User: The target is tRNA-splicing endonuclease, possibly a single domain of it: MLGYLVGNKVVIRDEKEASKLYNKGKYGTLEENKLTLSLVEALYLVERKKLKVFKGEEELDYDTLLKLAAELEPRFWVRFCVYRDIRKRGYITKTALKYGADFRVYDRGDVPGKDHAKWVLFAVNENDIFDWKRFAAMNRVAHSVRKSLLIGVVDDEGDVTYYEVRWKRP
The starting design is a 72-residue minibinder: QIILTEDSDFFVIRAISSKKGSKSKEVVIASPDDSKFKLSLRHLHKIFRELEEGDDEDFSEMKKDGFVVFDN

The two are predicted to dock like this:
Amino acid sequence: MLGYLVGNKVVIRDEKEASKLYNKGKYGTLEENKLTLSLVEALYLVERKKLKVFKGEEELDYDTLLKLAAELEPRFWVRFCVYRDIRKRGYITKTALKYGADFRVYDRGDVPGKDHAKWVLFAVNENDIFDWKRFAAMNRVAHSVRKSLLIGVVDDEGDVTYYEVRWKRP
Amino acid sequence: QIILTEDSDFFVIRAISSKKGSKSKEVVIASPDDSKFKLSLRHLHKIFRELEEGDDEDFSEMKKDGFVVFDN
């Protein structure tokens, strides 16, 4: 199935391919029968050989798309490691730009449009150190949308460990 | 156990584990002083790794950092 790089998104213009991909995994945003993928979604699907991405007439392989995405988005590799891992665990995962988080995550069996995401997910490097202000801000994001906070911590090998955080006020 | 006050925020952290049949352990972080709080993710990994091994060793260092362990 064919996608085209436009700015920092990948667009699938074929209506049947767009509908099929959206329905099978809830990838991207479907509008007027076009599917728009984030770069983490596009790279994941390229890695799984489900998508070919083009810039003009040039096909971008995995390594080329990864390099371009890293130039276009801060912390792209860390975000991709977490996206890939959570998707492989069977969770529908969407971008959470309007929340100020990396992703929102649906429980298994829940679907966007019918159910609410259960978690907001931040992707972080294991070397990160948070002061209270940053830690509290992540928790306020989750609380403001009535979701749990999930932190995906990426190690040097690209493996991810997850922590769930609940904020408790006396 | 952490002594909670009306003015204290705190966070309950648990690792998401695929380990079958084990009880979840939780770590509580109290926020006694915003200017001194630092959360090292490497340190958090070490705490949970030791908890998964089932060792209830000396947690005095954890209490200094505001961590308290609960059994679920």
């Amino acid at each position: 199935m064919l996608g085209y790089l436009v700015g920092n998104k990948v667009v699938i213009r074929d209506e049947k391919e767009a509908s099929k991909l959206y329905n099978k995994g809830k990838y991207g945003t479907l509008e007027e029968n076009k599917l728009t993928l984030s770069l983490v979604e596009a790279l994941y699907l390229v890695e799984r050989k489900k998508l070919k991405v083009f810039k003009g007439e040039e096909e971008l392989d995995y390594d080329t798309l990864l390099k371009l995405a890293a130039e276009l988005e801060p912390r792209f590799w860390v975000r991709f490691c977490v996206y890939r891992d959570i998707r492989k665990r069977g969770y529908i995962t969407k971008t959470a730009l309007k929340y100020g988080a990396d992703f929102r995550v649906y429980d298994r069996g829940d679907v966007p449009g019918k159910d609410h995401a259960k978690w907001v997910l931040f992707a972080v490097n294991e070397n990160d150190i948070f002061d209270w202000k940053r830690f509290a801000a992540m928790n306020r994001v989750a609380h403001s949308v009535r979701k749990s906070l999930l932190i995906g911590v990426v190690d040097d090998e690209g493996d991810v460990t997850y922590y769930e955080v609940r904020w408790k006020r006396p | 156990q952490i002594i909670l006050t009306e003015d204290s925020d705190f966070f309950v952290i648990r690792a998401i584990s695929s380990k079958k049949g084990s009880k979840s352990k939780e770590v509580v972080i109290a926020s006694p002083d915003d200017s001194k709080f630092k959360l090292s993710l490497r340190h958090l990994h070490k705490i949970f790794r030791e908890l998964e091994e089932g060792d209830d060793e000396d947690f005095s260092e954890m209490k200094k950092d505001g961590f308290v362990v609960f059994d679920n």
Where do they meet?

Expert: The binder's first strand pairs with the target's Tyr162 to Lys168. A binder loop runs past the target's Trp132 and Phe135, and its first helix lies against the target's Glu126, Val153 and Tyr163. All structures and binding effects here are computed, not measured.

User: Where does F11D land relative to the starting design?

Expert: Below it, in the prediction. The binder's Phe11 nestles among the target's Trp132, Phe135, Asn139, Val165 and Trp167. With aspartate, no reliable bound arrangement emerges, probably because a small, charged side chain suits this largely hydrophobic pocket poorly.

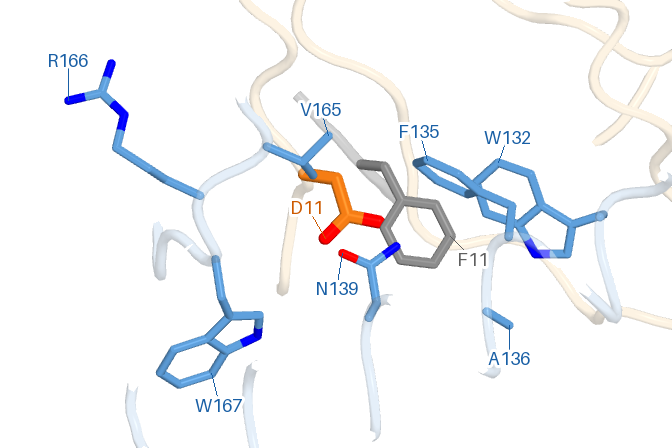
F11D near the target's Trp132, Phe135 and Trp167, with the old side chain gray, the new one orange and target residues blue. Each close-up shows one of several predicted models, with close polar atoms joined by dashes; the text counts only contacts that most of the models share.

User: Does D34K bind more tightly than the parent, our best design so far?

Expert: Yes, it is predicted to bind far more tightly, and it becomes the parent. Both side chains rest against the target's Trp132, so the contacts alone don't explain the gain. Lysine's longer, positively charged chain may suit an aromatic ring better.

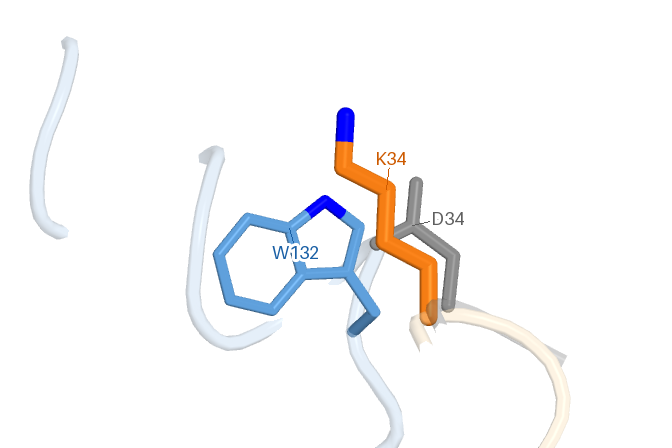
D34K beside the target's Trp132.

User: Would ordering L44K give me a better binder than I have now?

Expert: No, a much worse one is expected. Leu44, on the binder's helix, leans on the target's Tyr163, while the lysine design has no dependable docked position. Burying a charge there is probably costly.

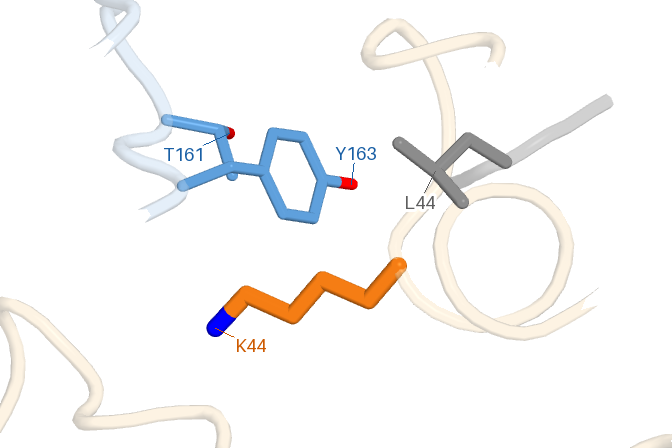
L44K overlaid on the parent's pose, near the target's Thr161 and Tyr163.

User: True or false: with F10Y+L41M, the binder no longer binds as well as the parent.

Expert: False; it is predicted to bind better, and both mutations carry forward. Tyr10 keeps the contacts with the target's Lys168. Met41 keeps those with the target's Val124, Glu126, Asp128, Phe130 and Val153. Elsewhere, the binder's His45 adds a backbone hydrogen bond with the target's Tyr163, and its Arg42 loses a salt bridge to the target's Asp156. Neither mutation can be credited alone.

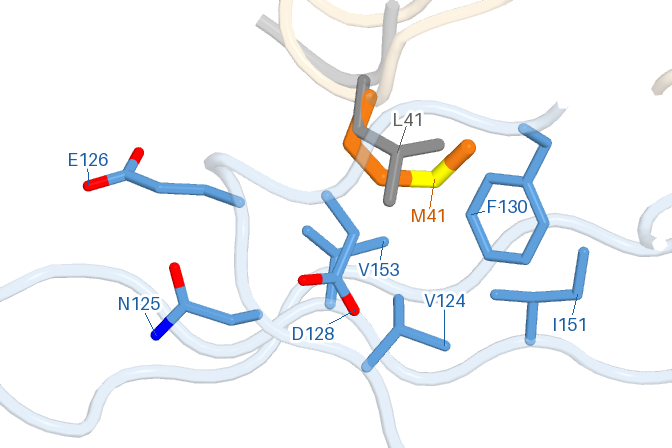
L41M among the target's Val124, Glu126, Phe130 and Val153.

User: True or false: S8K binds less tightly than the parent.

Expert: True, far less tightly by prediction. Either side chain only grazes the target's Lys168 and Pro170. However, the binder's Asp9 loses contact with the target's Trp132, His45 loses its added hydrogen bond, and the binder's Arg14 comes near the like-charged target Arg166. The new positive charge may unsettle the fit, though the cause is unclear.

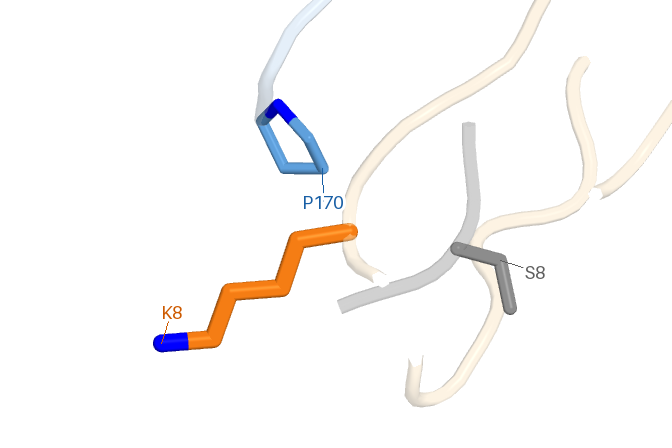
S8K near the target's Pro170, with the parent overlaid on the new pose.

User: Where does K38P+L39F land relative to the parent?

Expert: Far below it in the calculations, with no trustworthy complex. In the parent, Lys38 only brushes the target's Ile129 and Phe130, but Leu39 bonds backbone to backbone with that Phe130 and touches the target's Phe135. Proline could distort the loop, or phenylalanine could crowd it.

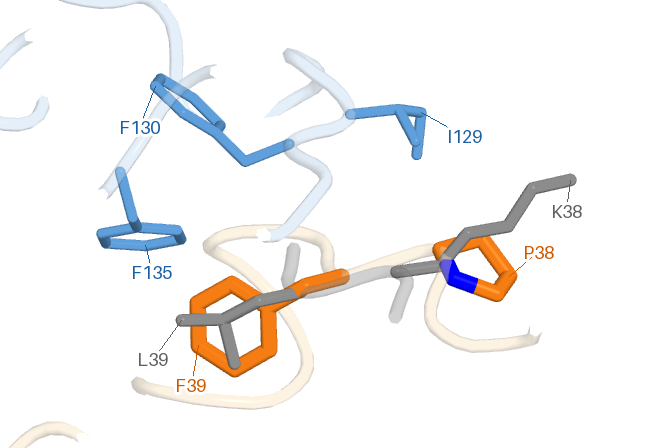
K38P+L39F beside the target's Ile129, Phe130 and Phe135.

User: Does Y10S+L39I+M41H+R42Y bind more tightly than the parent?

Expert: No, about as tightly, as modelled, so the parent stays. Ser10 keeps the backbone pairing with the target's Lys168, and Ile39 preserves leucine's contacts. His41 leaves the target's Val124, Asp128 and Phe130 for its Thr161 and Tyr163, while the binder's His45 loses some of its hold there. Tyr42 drops the hydrogen bond to the target's Asn127. Gains and losses may cancel.

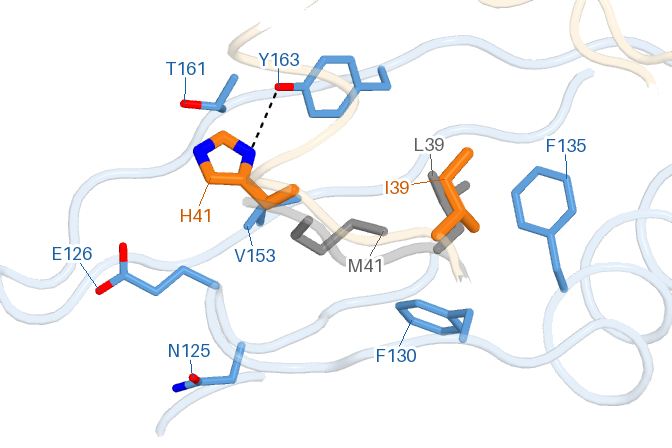
M41H and L39I amid the target's Glu126, Phe130, Phe135 and Tyr163.

User: Would ordering L39H give me a better binder?

Expert: No, the prediction is a far worse binder, with no settled placement on the target. Leucine's contact with the target's Phe135 survived with isoleucine, which suggests that this spot prefers an aliphatic side chain to a polar ring.

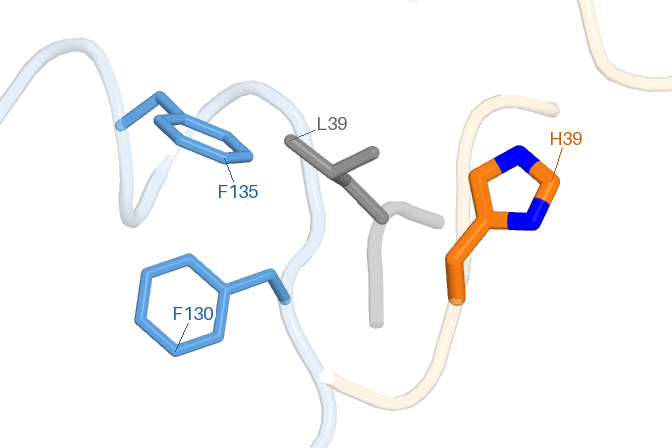
L39H next to the target's Phe130 and Phe135.

User: True or false: with R14K+G21H, the binder no longer binds as well as the parent.

Expert: False; it is expected to bind about as well, and the parent is unchanged. Lys14 keeps the backbone bond to the target's Glu164 but loses the salt bridge. His21 touches and hydrogen-bonds to the target's Tyr163, where glycine had no lasting contact, and the binder's Lys20 gains a salt bridge to the target's Asp155. These may offset the loss.

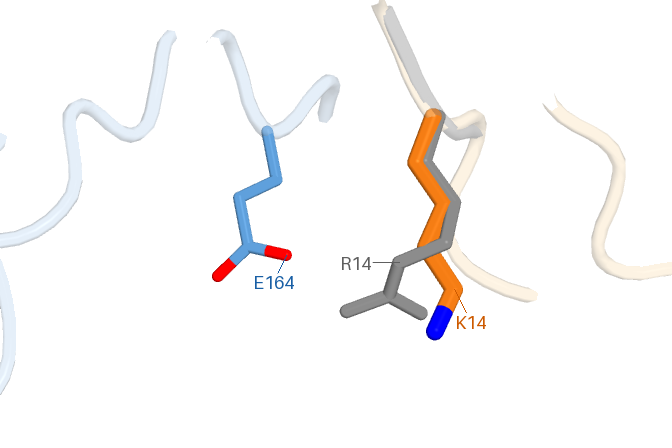
R14K opposite the target's Glu164.

User: True or false: I13G+F37W binds less tightly than the parent.

Expert: True, much less tightly in the model, which finds no convincing way to dock it. The binder's Ile13 covers the target's Tyr163 and Val165, and its Phe37 fits against the target's Asp131, Trp132 and Phe135. Glycine removes hydrophobic surface and may loosen the strand, while tryptophan may be too bulky. Either could be responsible.

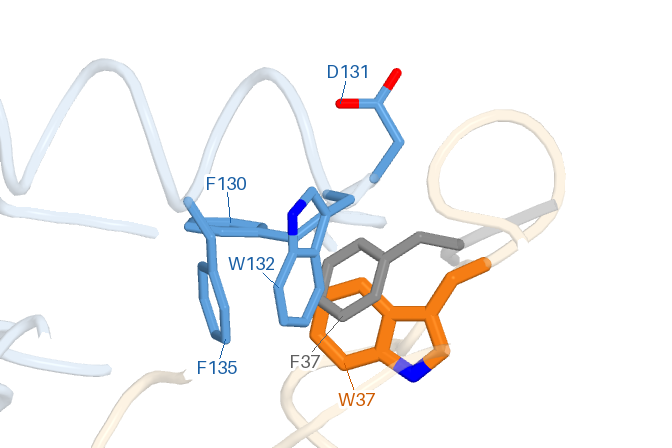
F37W by the target's Asp131, Trp132 and Phe135.

User: Where does F48R land relative to the parent?

Expert: Far below it, by prediction. Arginine still reaches the target's Tyr163, as phenylalanine does, and adds Thr161. But the binder's Met41 loses its contact with the target's Val124 and its backbone bond to Asp128, and the binder's Val12 slips off the target's Arg166. A charge here seems to disturb the wider fit.

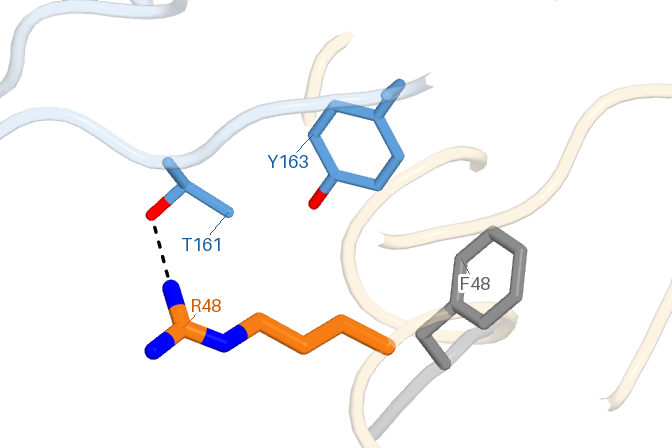
F48R against the target's Thr161 and Tyr163.

User: Does Y10E bind more tightly than the parent?

Expert: No, predicted binding is about equal, so tyrosine stays. Glutamate keeps the contacts with the target's Lys168 and adds a salt bridge, while the binder's His45 loses its contact with the target's Val153 and its backbone bond with Tyr163. Every residue tried at position 10 keeps the strand pairing, which probably matters more than the side chain.

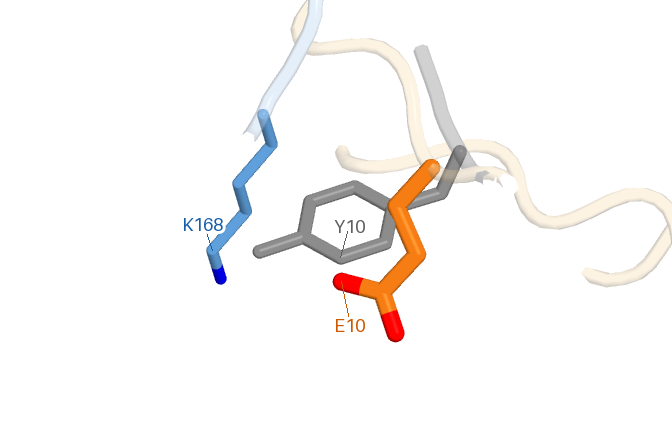
Y10E alongside the target's Lys168.

User: Would ordering M41L+H45L give me a better binder?

Expert: No, a worse one is predicted. Leu41 keeps methionine's contacts. Leu45 still touches the target's Val153, Thr161 and Tyr163, but histidine's hydrogen bonding to Tyr163 is gone, although the binder's Arg42 regains its salt bridge to the target's Asp156. The lost hydrogen bonding is a plausible cause, but reverting position 41 may contribute.

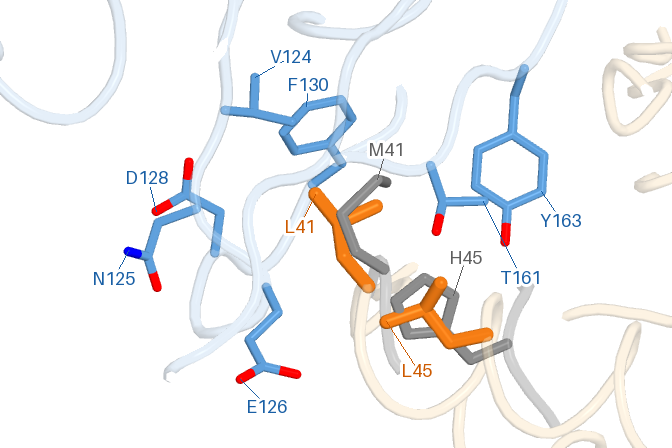
M41L+H45L near the target's Val124, Phe130, Thr161 and Tyr163.

User: True or false: with D9W+H45N, the binder no longer binds as well as the parent.

Expert: True, it is computed to bind far less well. Trp9 stays against the target's Trp132 and Trp167 but loses aspartate's contact with Arg169. Asn45 hydrogen-bonds to the target's Glu126 and Tyr163, yet no longer reaches Val153 or Thr161. Histidine may be useful because it both fills space and hydrogen-bonds, though the two mutations can't be separated.

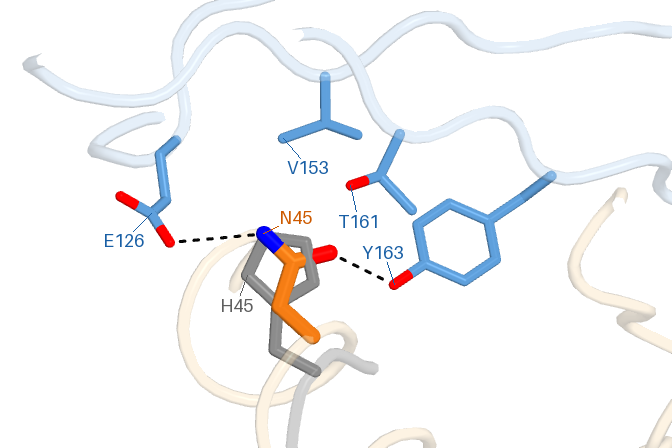
H45N among the target's Glu126, Val153, Thr161 and Tyr163.

User: True or false: E6K+S17F+M41T+R42K binds less tightly than the parent.

Expert: False; it is predicted to bind more tightly, and it becomes the parent. Where serine had no stable contact, Phe17 settles among the target's Arg89, Tyr91, Trp119, Leu150 and Tyr162, with a backbone hydrogen bond to Arg89. Thr41 gives up the target's Val124 but hydrogen-bonds to the backbone of Glu126. Lys42 keeps the bond to the target's Asn127, and Lys6, like glutamate, only skims its Pro170. Covering the new aromatic patch is an appealing explanation, but no design isolates it.

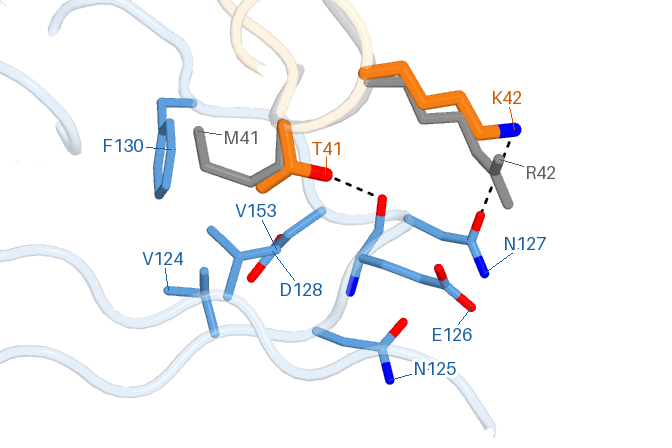
M41T and R42K near the target's Glu126, Asn127, Asp128 and Phe130.

User: Which design is best overall?

Expert: That one, with a confidently modelled interface and much better predicted binding than the start. It carries E6K+F10Y+S17F+D34K+L41T+R42K: QIILTKDSDYFVIRAIFSKKGSKSKEVVIASPDKSKFKLSTKHLHKIFRELEEGDDEDFSEMKKDGFVVFDN

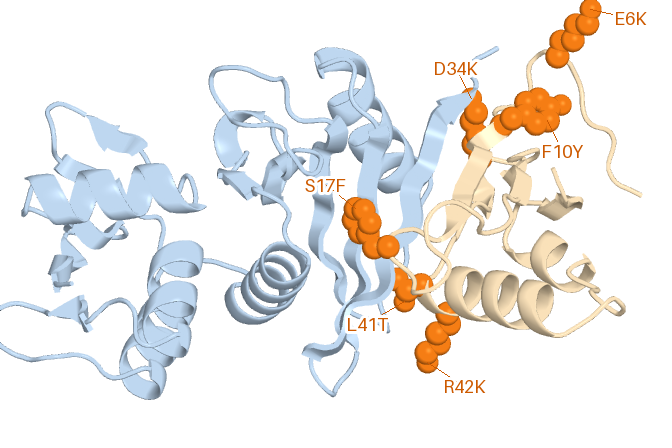
The final complex, with the target pale blue, the binder pale orange and side chains that differ from the start as orange spheres.

User: What does this target want from a binder?

Expert: The predictions favor a strand paired along the target's Tyr162 to Lys168, with hydrophobic side chains on either side of it. The binder's Phe11 fills the pocket by the target's Trp132 and Phe135, with Phe37 and an aliphatic residue at 39 nearby. The binder's Ile13 covers the target's Val165, while its Leu44 and Phe48 meet the target's Tyr163, to which its His45 hydrogen-bonds.

Lysine is favored over aspartate at binder position 34. Phenylalanine at 17 looks useful, though it only appears alongside other mutations. Positions 10, 41 and 42 seem to accept varied side chains.

The predictions argue against aspartate at 11, lysine at 8 or 44, arginine at 48 and histidine at 39. The pairs K38P+L39F and I13G+F37W, and both pairs that replace His45, are also best avoided.